Mutating a minibinder against a DUF3850 protein

The target is a DUF3850 domain-containing protein from Bacillota.

Target sequence: MKVKTLKTKPKYFEMQLKGIKDFEVRKNDRDFQVGDILRLEEFDRDYTMRFFHVEVTCVIGDSEYCKDGYVVLGTRKRLDLDANLLR

Starting minibinder sequence: PSAEEEAERAERILNRAYYIANFVINKAPKFVSELAKNPSIGEKKAKILSGEATYEDVLEFLEEMLEKAKNPKFREMLEKAIKKLKDFAASQ

Here is the predicted structure of the unmutated complex.
Amino acid sequence: MKVKTLKTKPKYFEMQLKGIKDFEVRKNDRDFQVGDILRLEEFDRDYTMRFFHVEVTCVIGDSEYCKDGYVVLGTRKRLDLDANLLR
Amino acid sequence: PSAEEEAERAERILNRAYYIANFVINKAPKFVSELAKNPSIGEKKAKILSGEATYEDVLEFLEEMLEKAKNPKFREMLEKAIKKLKDFAASQ
């Protein structure tokens, strides 16, 4: 299983972990595709070493909505891939 | 503090320990797997992956690997992981 890693600021990391945010806005530097697994790694000047996985559910990159080279990635948490993390 | 507050504190500390341990395992899987051939380290790795590890198990896992690790970049990651874990525990 190929995993694409993304550095995530603590505020947005927490929002997505808690289910408030179910998307990512990113430069499409790695050709994100539906079905990709992303590891969101919390980063604040350095890694805090917290992380979790999401699956890309949709990719929106229309020039009407997005700056060139950027995409909106719909995501769904895949906590099944984060085995043994206590809440 | 109440018993409930102490239990919640202990849970936060343990949860952070699991995050840190899993981060190290995922970032440096080859180095960790090599060191886990040591039975003491390997047993703790197995407890972490199965969810049976205590805070002390995680701390010892990281410290025992640091004692044996030779690669400077991996050693730096272990030192940071240990410091983050101890600092977090102390802050709770």
């Amino acid at each position: 299983m190929k995993v694409k890693t993304l550095k995530t600021k603590p505020k947005y990391f927490e929002m997505q972990l808690k289910g408030i945010k179910d998307f990512e806005v990113r430069k499409n530097d790695r050709d994100f595709q539906v079905g990709d697994i992303l590891r969101l790694e919390e980063f604040d000047r350095d890694y805090t070493m917290r992380f979790f996985h999401v699956e890309v559910t949709c990719v929106i990159g229309d020039s009407e909505y997005c700056k060139d080279g950027y995409v909106v990635l719909g995501t769904r948490k895949r906590l099944d891939l984060d085995a043994n993390l206590l809440r | 503090p109440s018993a409930e507050e102490e239990a919640e504190r202990a849970e936060r500390i343990l949860n952070r320990a699991y995050y840190i341990a899993n981060f190290v395992i995922n970032k440096a899987p080859k180095f960790v797997s090599e060191l886990a051939k040591n039975p003491s380290i390997g047993e703790k790795k197995a407890k972490i992956l199965s969810g049976e590890a205590t805070y002390e198990d995680v701390l010892e896992f990281l410290e025992e690997m640091l004692e044996k690790a030779k690669n400077p970049k991996f050693r730096e990651m272990l030192e940071k992981a240990i410091k983050k874990l101890k600092d977090f525990a102390a802050s709770q």

All interfaces here are computer models, and the effects on binding are predicted from them, not measured.

The first candidate makes the mutations N15H/N22Y/K84S in the starting binder. Asn15 grazes target Leu85, Leu86 and Arg87, and Asn22 rests against target Phe51. Lys84 lies along target Thr48 and Met49 and hydrogen-bonds to the backbone of target Tyr47. The combination is predicted to be deleterious. The binder cannot be placed reliably, so there are no new contacts to read, and the start remains the parent sequence, on which further mutations are made.

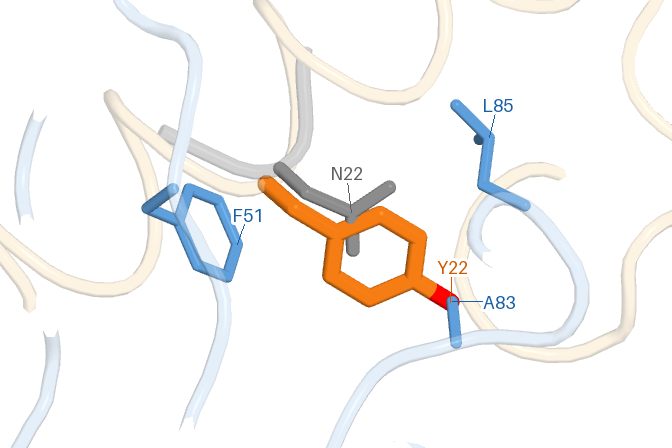
N22Y, with the old side chain in gray, the new one in orange, and target Phe51, Ala83 and Leu85 in blue. The close-ups each come from a single predicted structure, whose polar contacts are dashed; a bond that most other predictions lack is treated as absent in the text.

N22M alone replaces the asparagine beside target Phe51 with a longer, nonpolar side chain. The prediction is deleterious, with no dependable binding arrangement. Methionine might seem a good partner for an aromatic ring, but this position may prefer a short polar group.

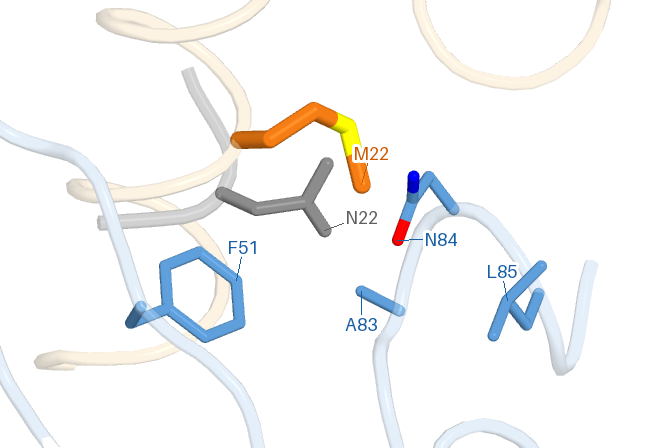
N22M near target Phe51, Ala83, Asn84 and Leu85.

I20V trims one carbon from an isoleucine that contacts target Met49. This is predicted to be neutral, and the parent sequence is kept. Val20 still reaches Met49, and binder Met77 now settles against it too, while binder Lys84 loses its Met49 contact and its bond to the target Tyr47 backbone. These gains and losses may roughly cancel.

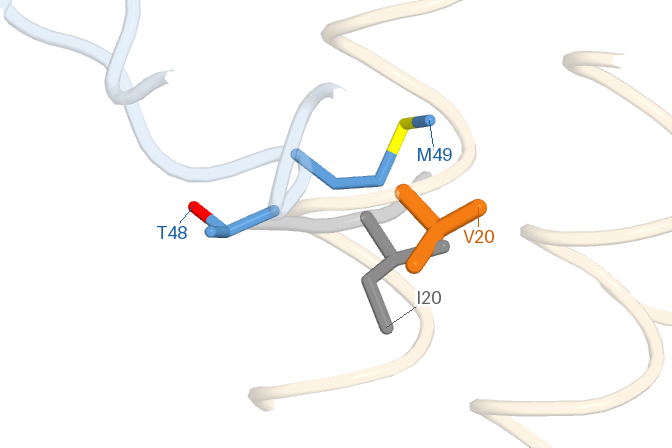
I20V beside target Thr48 and Met49.

In helix 5, K80H changes a lysine that forms a salt bridge with target Asp46. The mutation is predicted to be deleterious and leaves the binder's placement uncertain. Histidine is shorter and mostly uncharged at neutral pH, so it probably cannot maintain that charge pair.

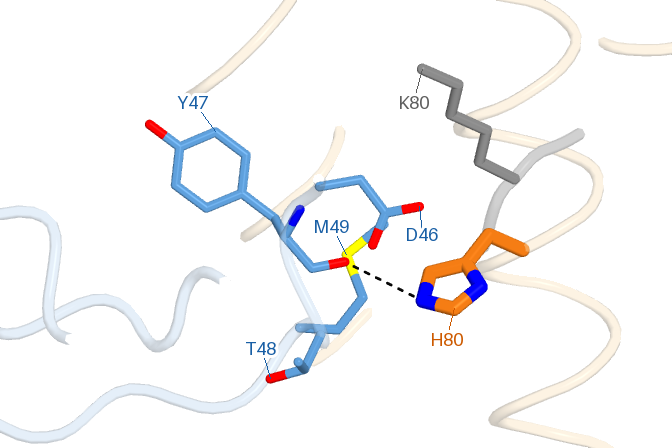
K80H with target Asp46, Tyr47, Thr48 and Met49.

E11D/F23Y/K27A alters three positions along helix 1. Glu11 only brushes target Arg87, whereas Phe23 sits among target Glu41, Tyr47, Met49 and Phe51. Lys27 pairs with the charge of target Glu41 and leans on Tyr47. A strongly deleterious effect is predicted, and no convincing complex emerges. Removing the salt bridge or adding a hydroxyl to a largely nonpolar site could each be costly, but this candidate cannot separate them.

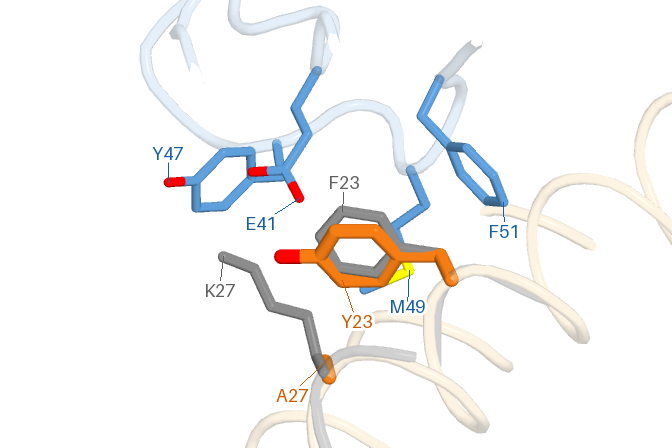
F23Y and K27A, overlaid on the parent's pose, with target Glu41, Tyr47, Met49 and Phe51.

In L14V/Y19A/M77K, the most engaged of the old residues is Tyr19, which lies against target Arg50 and Leu85. Leu14 has no consistent target partner, and Met77 just reaches target Met49. Together the mutations are predicted to be strongly deleterious, with no reliable placement. Alanine may leave a gap at the interface, and the other two changes may disturb the binder's own packing.

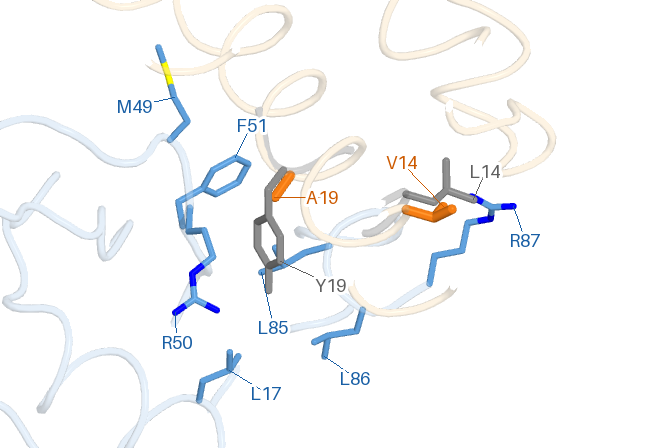
Y19A and L14V, with target residues including Leu17, Arg50 and Leu85.

Y19Q exchanges the ring lying against target Arg50 and Leu85 for a slimmer, flexible amide. It is predicted to be strongly beneficial, and this candidate becomes the parent sequence. Gln19 contacts target Arg50 and Phe51. Nearby, binder Arg16 gains hydrogen bonds to the backbone of target Thr48 and Met49, and binder Asn22 gains one to target Arg39, although binder Lys84 loses its bond to target Tyr47. The likely explanation is that glutamine lets helix 1 seat better, so much of the benefit comes through its neighbors.

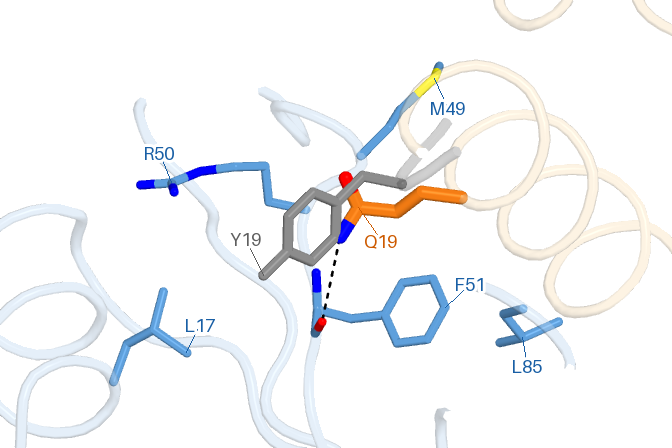
Y19Q among target Leu17, Met49, Arg50, Phe51 and Leu85.

Y18W/Q19A/A81M enlarges two side chains of the new parent sequence and shortens a third. Tyr18 skims target Asn84 and Leu85, Gln19 meets target Arg50 and Phe51, and Ala81 sits against target Met49. The set is predicted to be strongly deleterious and yields no trustworthy complex. Alanine probably gives up the glutamine's packing, and a methionine at 81 may crowd Met49, though neither effect is isolated.

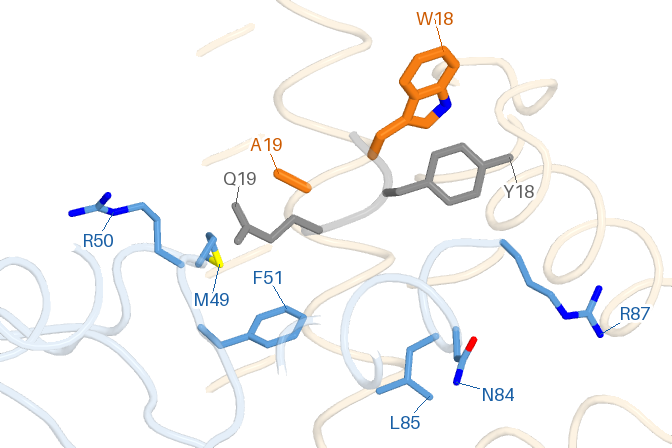
Q19A and Y18W, with target residues including Arg50, Phe51, Asn84 and Leu85.

Next comes L14F/R16P/N26S. In the parent sequence, Leu14 grazes target Arg87, Arg16 bonds to the backbone of target Thr48 and Met49, and Asn26 rests on target Arg39. The predicted effect is strongly deleterious. The binder shifts, bringing its Phe14 against target Leu17 and its Ile13 against target Asp82, while its Ser26 hydrogen-bonds to Arg39. However, Pro16 has no stable partner, binder Asn22 loses its bond to Arg39, and binder Lys27 no longer leans on target Tyr47. Proline cannot donate arginine's hydrogen bonds and tends to distort helices, making it a plausible cause.

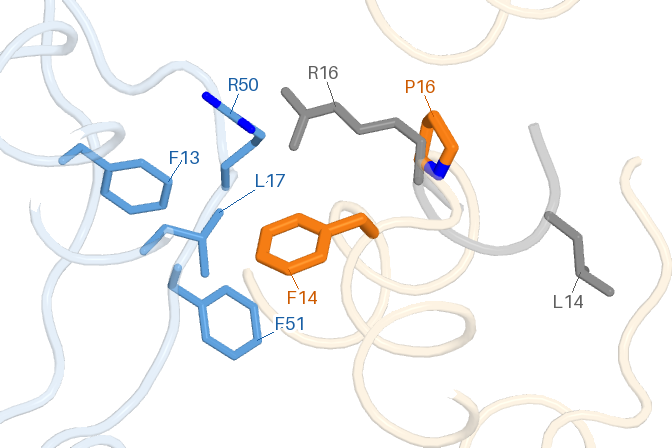
L14F and R16P, with the old binder overlaid on the new pose, near target Phe13, Leu17, Arg50 and Phe51.

K27H replaces a lysine that forms a salt bridge with target Glu41 and both touches and hydrogen-bonds to target Tyr47. This candidate is predicted to be deleterious. His27 contacts both residues, with a hydrogen bond to Glu41 in place of the salt bridge. Binder Asn26 gains a backbone hydrogen bond to target Arg39, but binder Asn22 loses its bond to that arginine and binder Gln19 leaves target Phe51. The cost may therefore lie partly farther along the helix.

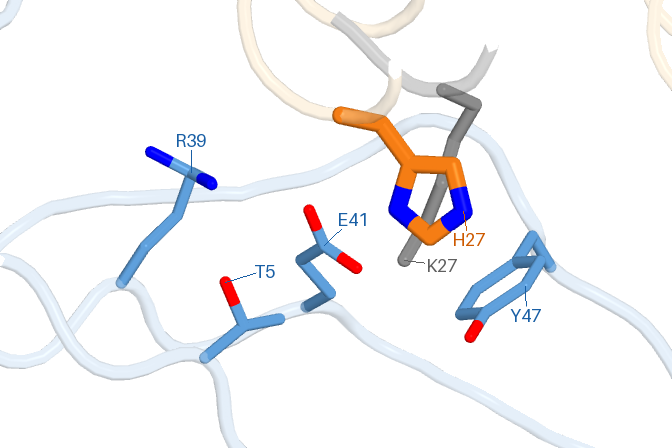
K27H with target Thr5, Arg39, Glu41 and Tyr47.

K27F puts a nonpolar ring in place of the same lysine, between target Glu41 and Tyr47. Here the prediction is strongly deleterious. Phe27 lies against Tyr47 but offers Glu41 no polar partner, which probably explains why it fares worse than histidine. Binder Gln19 again loses target Phe51, and binder Asn22 its bond to target Arg39.

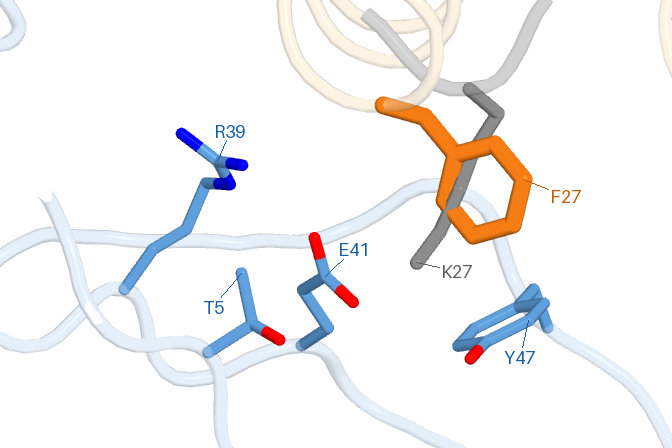
K27F with target Thr5, Arg39, Glu41 and Tyr47.

F23M substitutes a flexible chain for the ring nestled among target Glu41, Tyr47, Met49 and Phe51. The mutation is predicted to be strongly deleterious, and the binder no longer docks convincingly. Since methionine is also hydrophobic, the site seems to need the ring's breadth and rigidity as well.

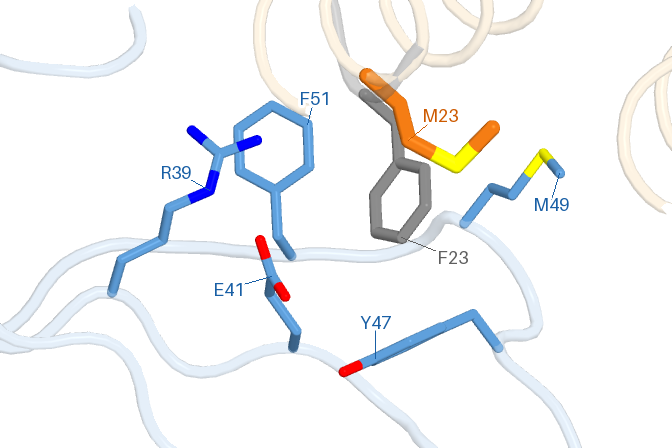
F23M, overlaid on the parent's pose, with target Arg39, Glu41, Tyr47, Met49 and Phe51.

Q19F places an aromatic ring where glutamine contacts target Arg50 and Phe51. A strongly deleterious effect is predicted. Phe19 keeps only the Arg50 contact, and the hydrogen bonds that binder Arg16 and Asn22 gained with Y19Q disappear. Those bonds are absent with both tyrosine and phenylalanine, suggesting that the obstacle is the bulky ring and not tyrosine's hydroxyl.

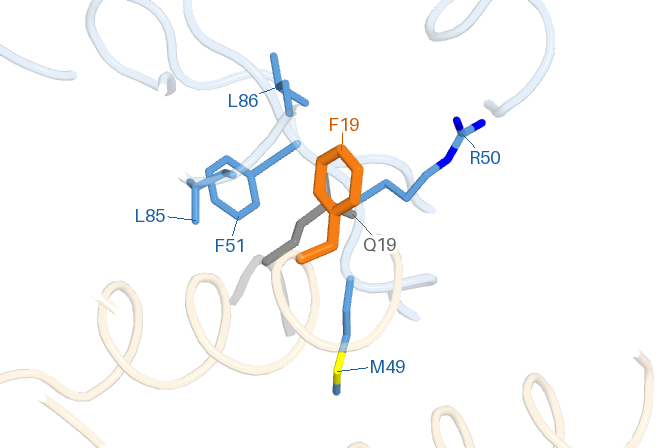
Q19F near target Met49, Arg50, Phe51, Leu85 and Leu86.

F23E/K27M/A81L changes the ring amid target Glu41, Tyr47, Met49 and Phe51, the lysine paired with Glu41, and the alanine against Met49. This candidate is predicted to be strongly deleterious, and its placement is unresolved. Putting a negative charge near Glu41 while removing a positive one is probably unfavorable, and leucine may be too large for position 81. The individual contributions are unknown.

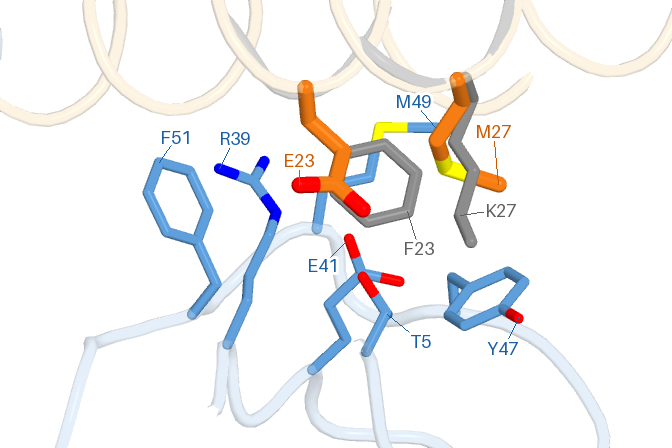
F23E and K27M, overlaid on the parent's pose, with target residues including Glu41, Tyr47, Met49 and Phe51.

K27H/S33E/P39E replaces the lysine that engages target Glu41 and Tyr47, along with binder Ser33 in helix 2 and Pro39 in helix 3, neither of which consistently touches the target. The combination is predicted to be beneficial and becomes the parent sequence. His27 hydrogen-bonds to Glu41 and rests against both it and Tyr47, this time with no losses elsewhere. Neither new glutamate makes a lasting target contact, so the contacts do not explain why this succeeds where K27H alone does not. An effect on the binder's shape or overall charge is possible.

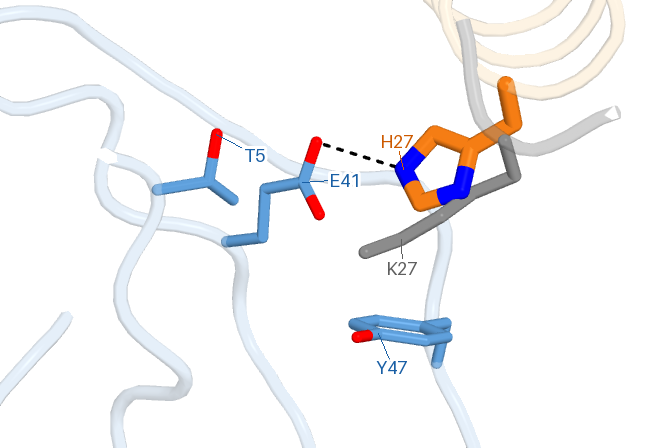
K27H beside target Thr5, Glu41 and Tyr47.

R16Q shortens and neutralizes the arginine that bonds to the backbone of target Thr48 and Met49. It is predicted to be strongly deleterious and is not kept. Gln16 finds no stable partner, and the binder shifts. Its Asn26 gains a backbone hydrogen bond to target Arg39, but its Gln19 leaves target Phe51, and its Asn22 loses bonds to Arg39 and the target Asp82 backbone. Arginine's long reach appears to hold the helix in register.

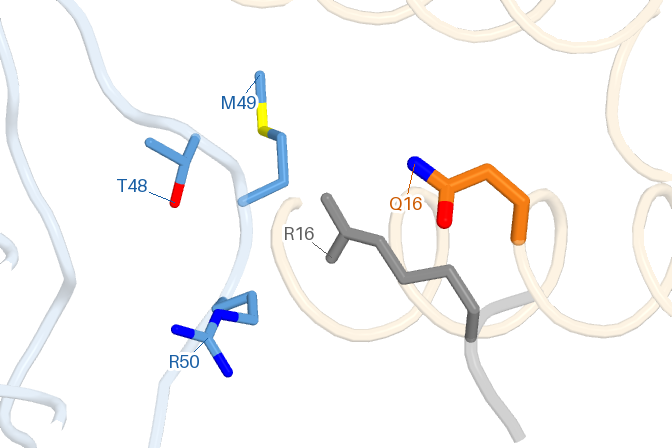
R16Q near target Thr48, Met49 and Arg50.

The best design overall carries Y19Q/K27H/S33E/P39E. Together these mutations are predicted to be strongly beneficial relative to the start, and the interface is modelled with confidence.

Final sequence: PSAEEEAERAERILNRAYQIANFVINHAPKFVEELAKNESIGEKKAKILSGEATYEDVLEFLEEMLEKAKNPKFREMLEKAIKKLKDFAASQ

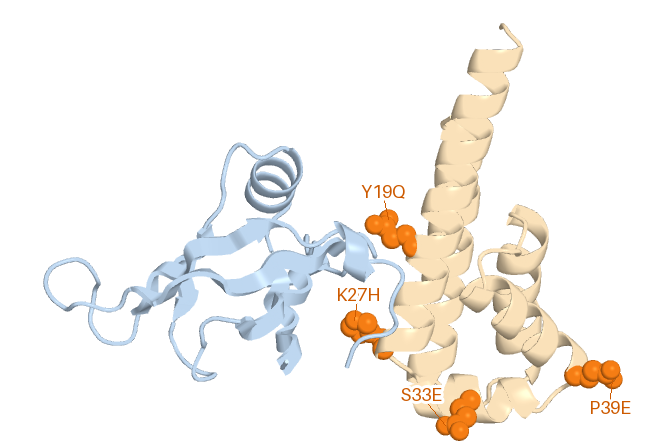
The whole final complex, with the target in pale blue, the binder in pale orange, and side chains that differ from the start as orange spheres.

The predictions favor a binder that lays helix 1 across the target's strand residues Arg39, Glu41 and Phe51 and its Asp46 to Arg50 loop. The clearest preferences are arginine at 16 to bond with that loop's backbone, glutamine at 19 to fit against target Arg50 and Phe51 and bond to the Phe51 backbone, and phenylalanine at 23 to fill the site by target Tyr47 and Met49. Position 22 favors asparagine, which in the final model bonds to target Arg39 and the backbone of Asp82 and Asn84. Position 27 favors a polar partner for target Glu41, either lysine or, when accompanied by S33E/P39E, histidine.

Around this core, binder Lys80 pairs with target Asp46, binder Ile20, Ala81 and Lys84 surround target Met49, and binder Ile25 and Leu49 cover target Leu85. Valine is tolerated at 20 in the starting design. The predictions disfavor glutamine at 16, aromatic rings at 19, methionine at 22 or 23, phenylalanine at 27 and histidine at 80. On this surface, a nonpolar side chain appears to be a poor trade for a well-placed polar one.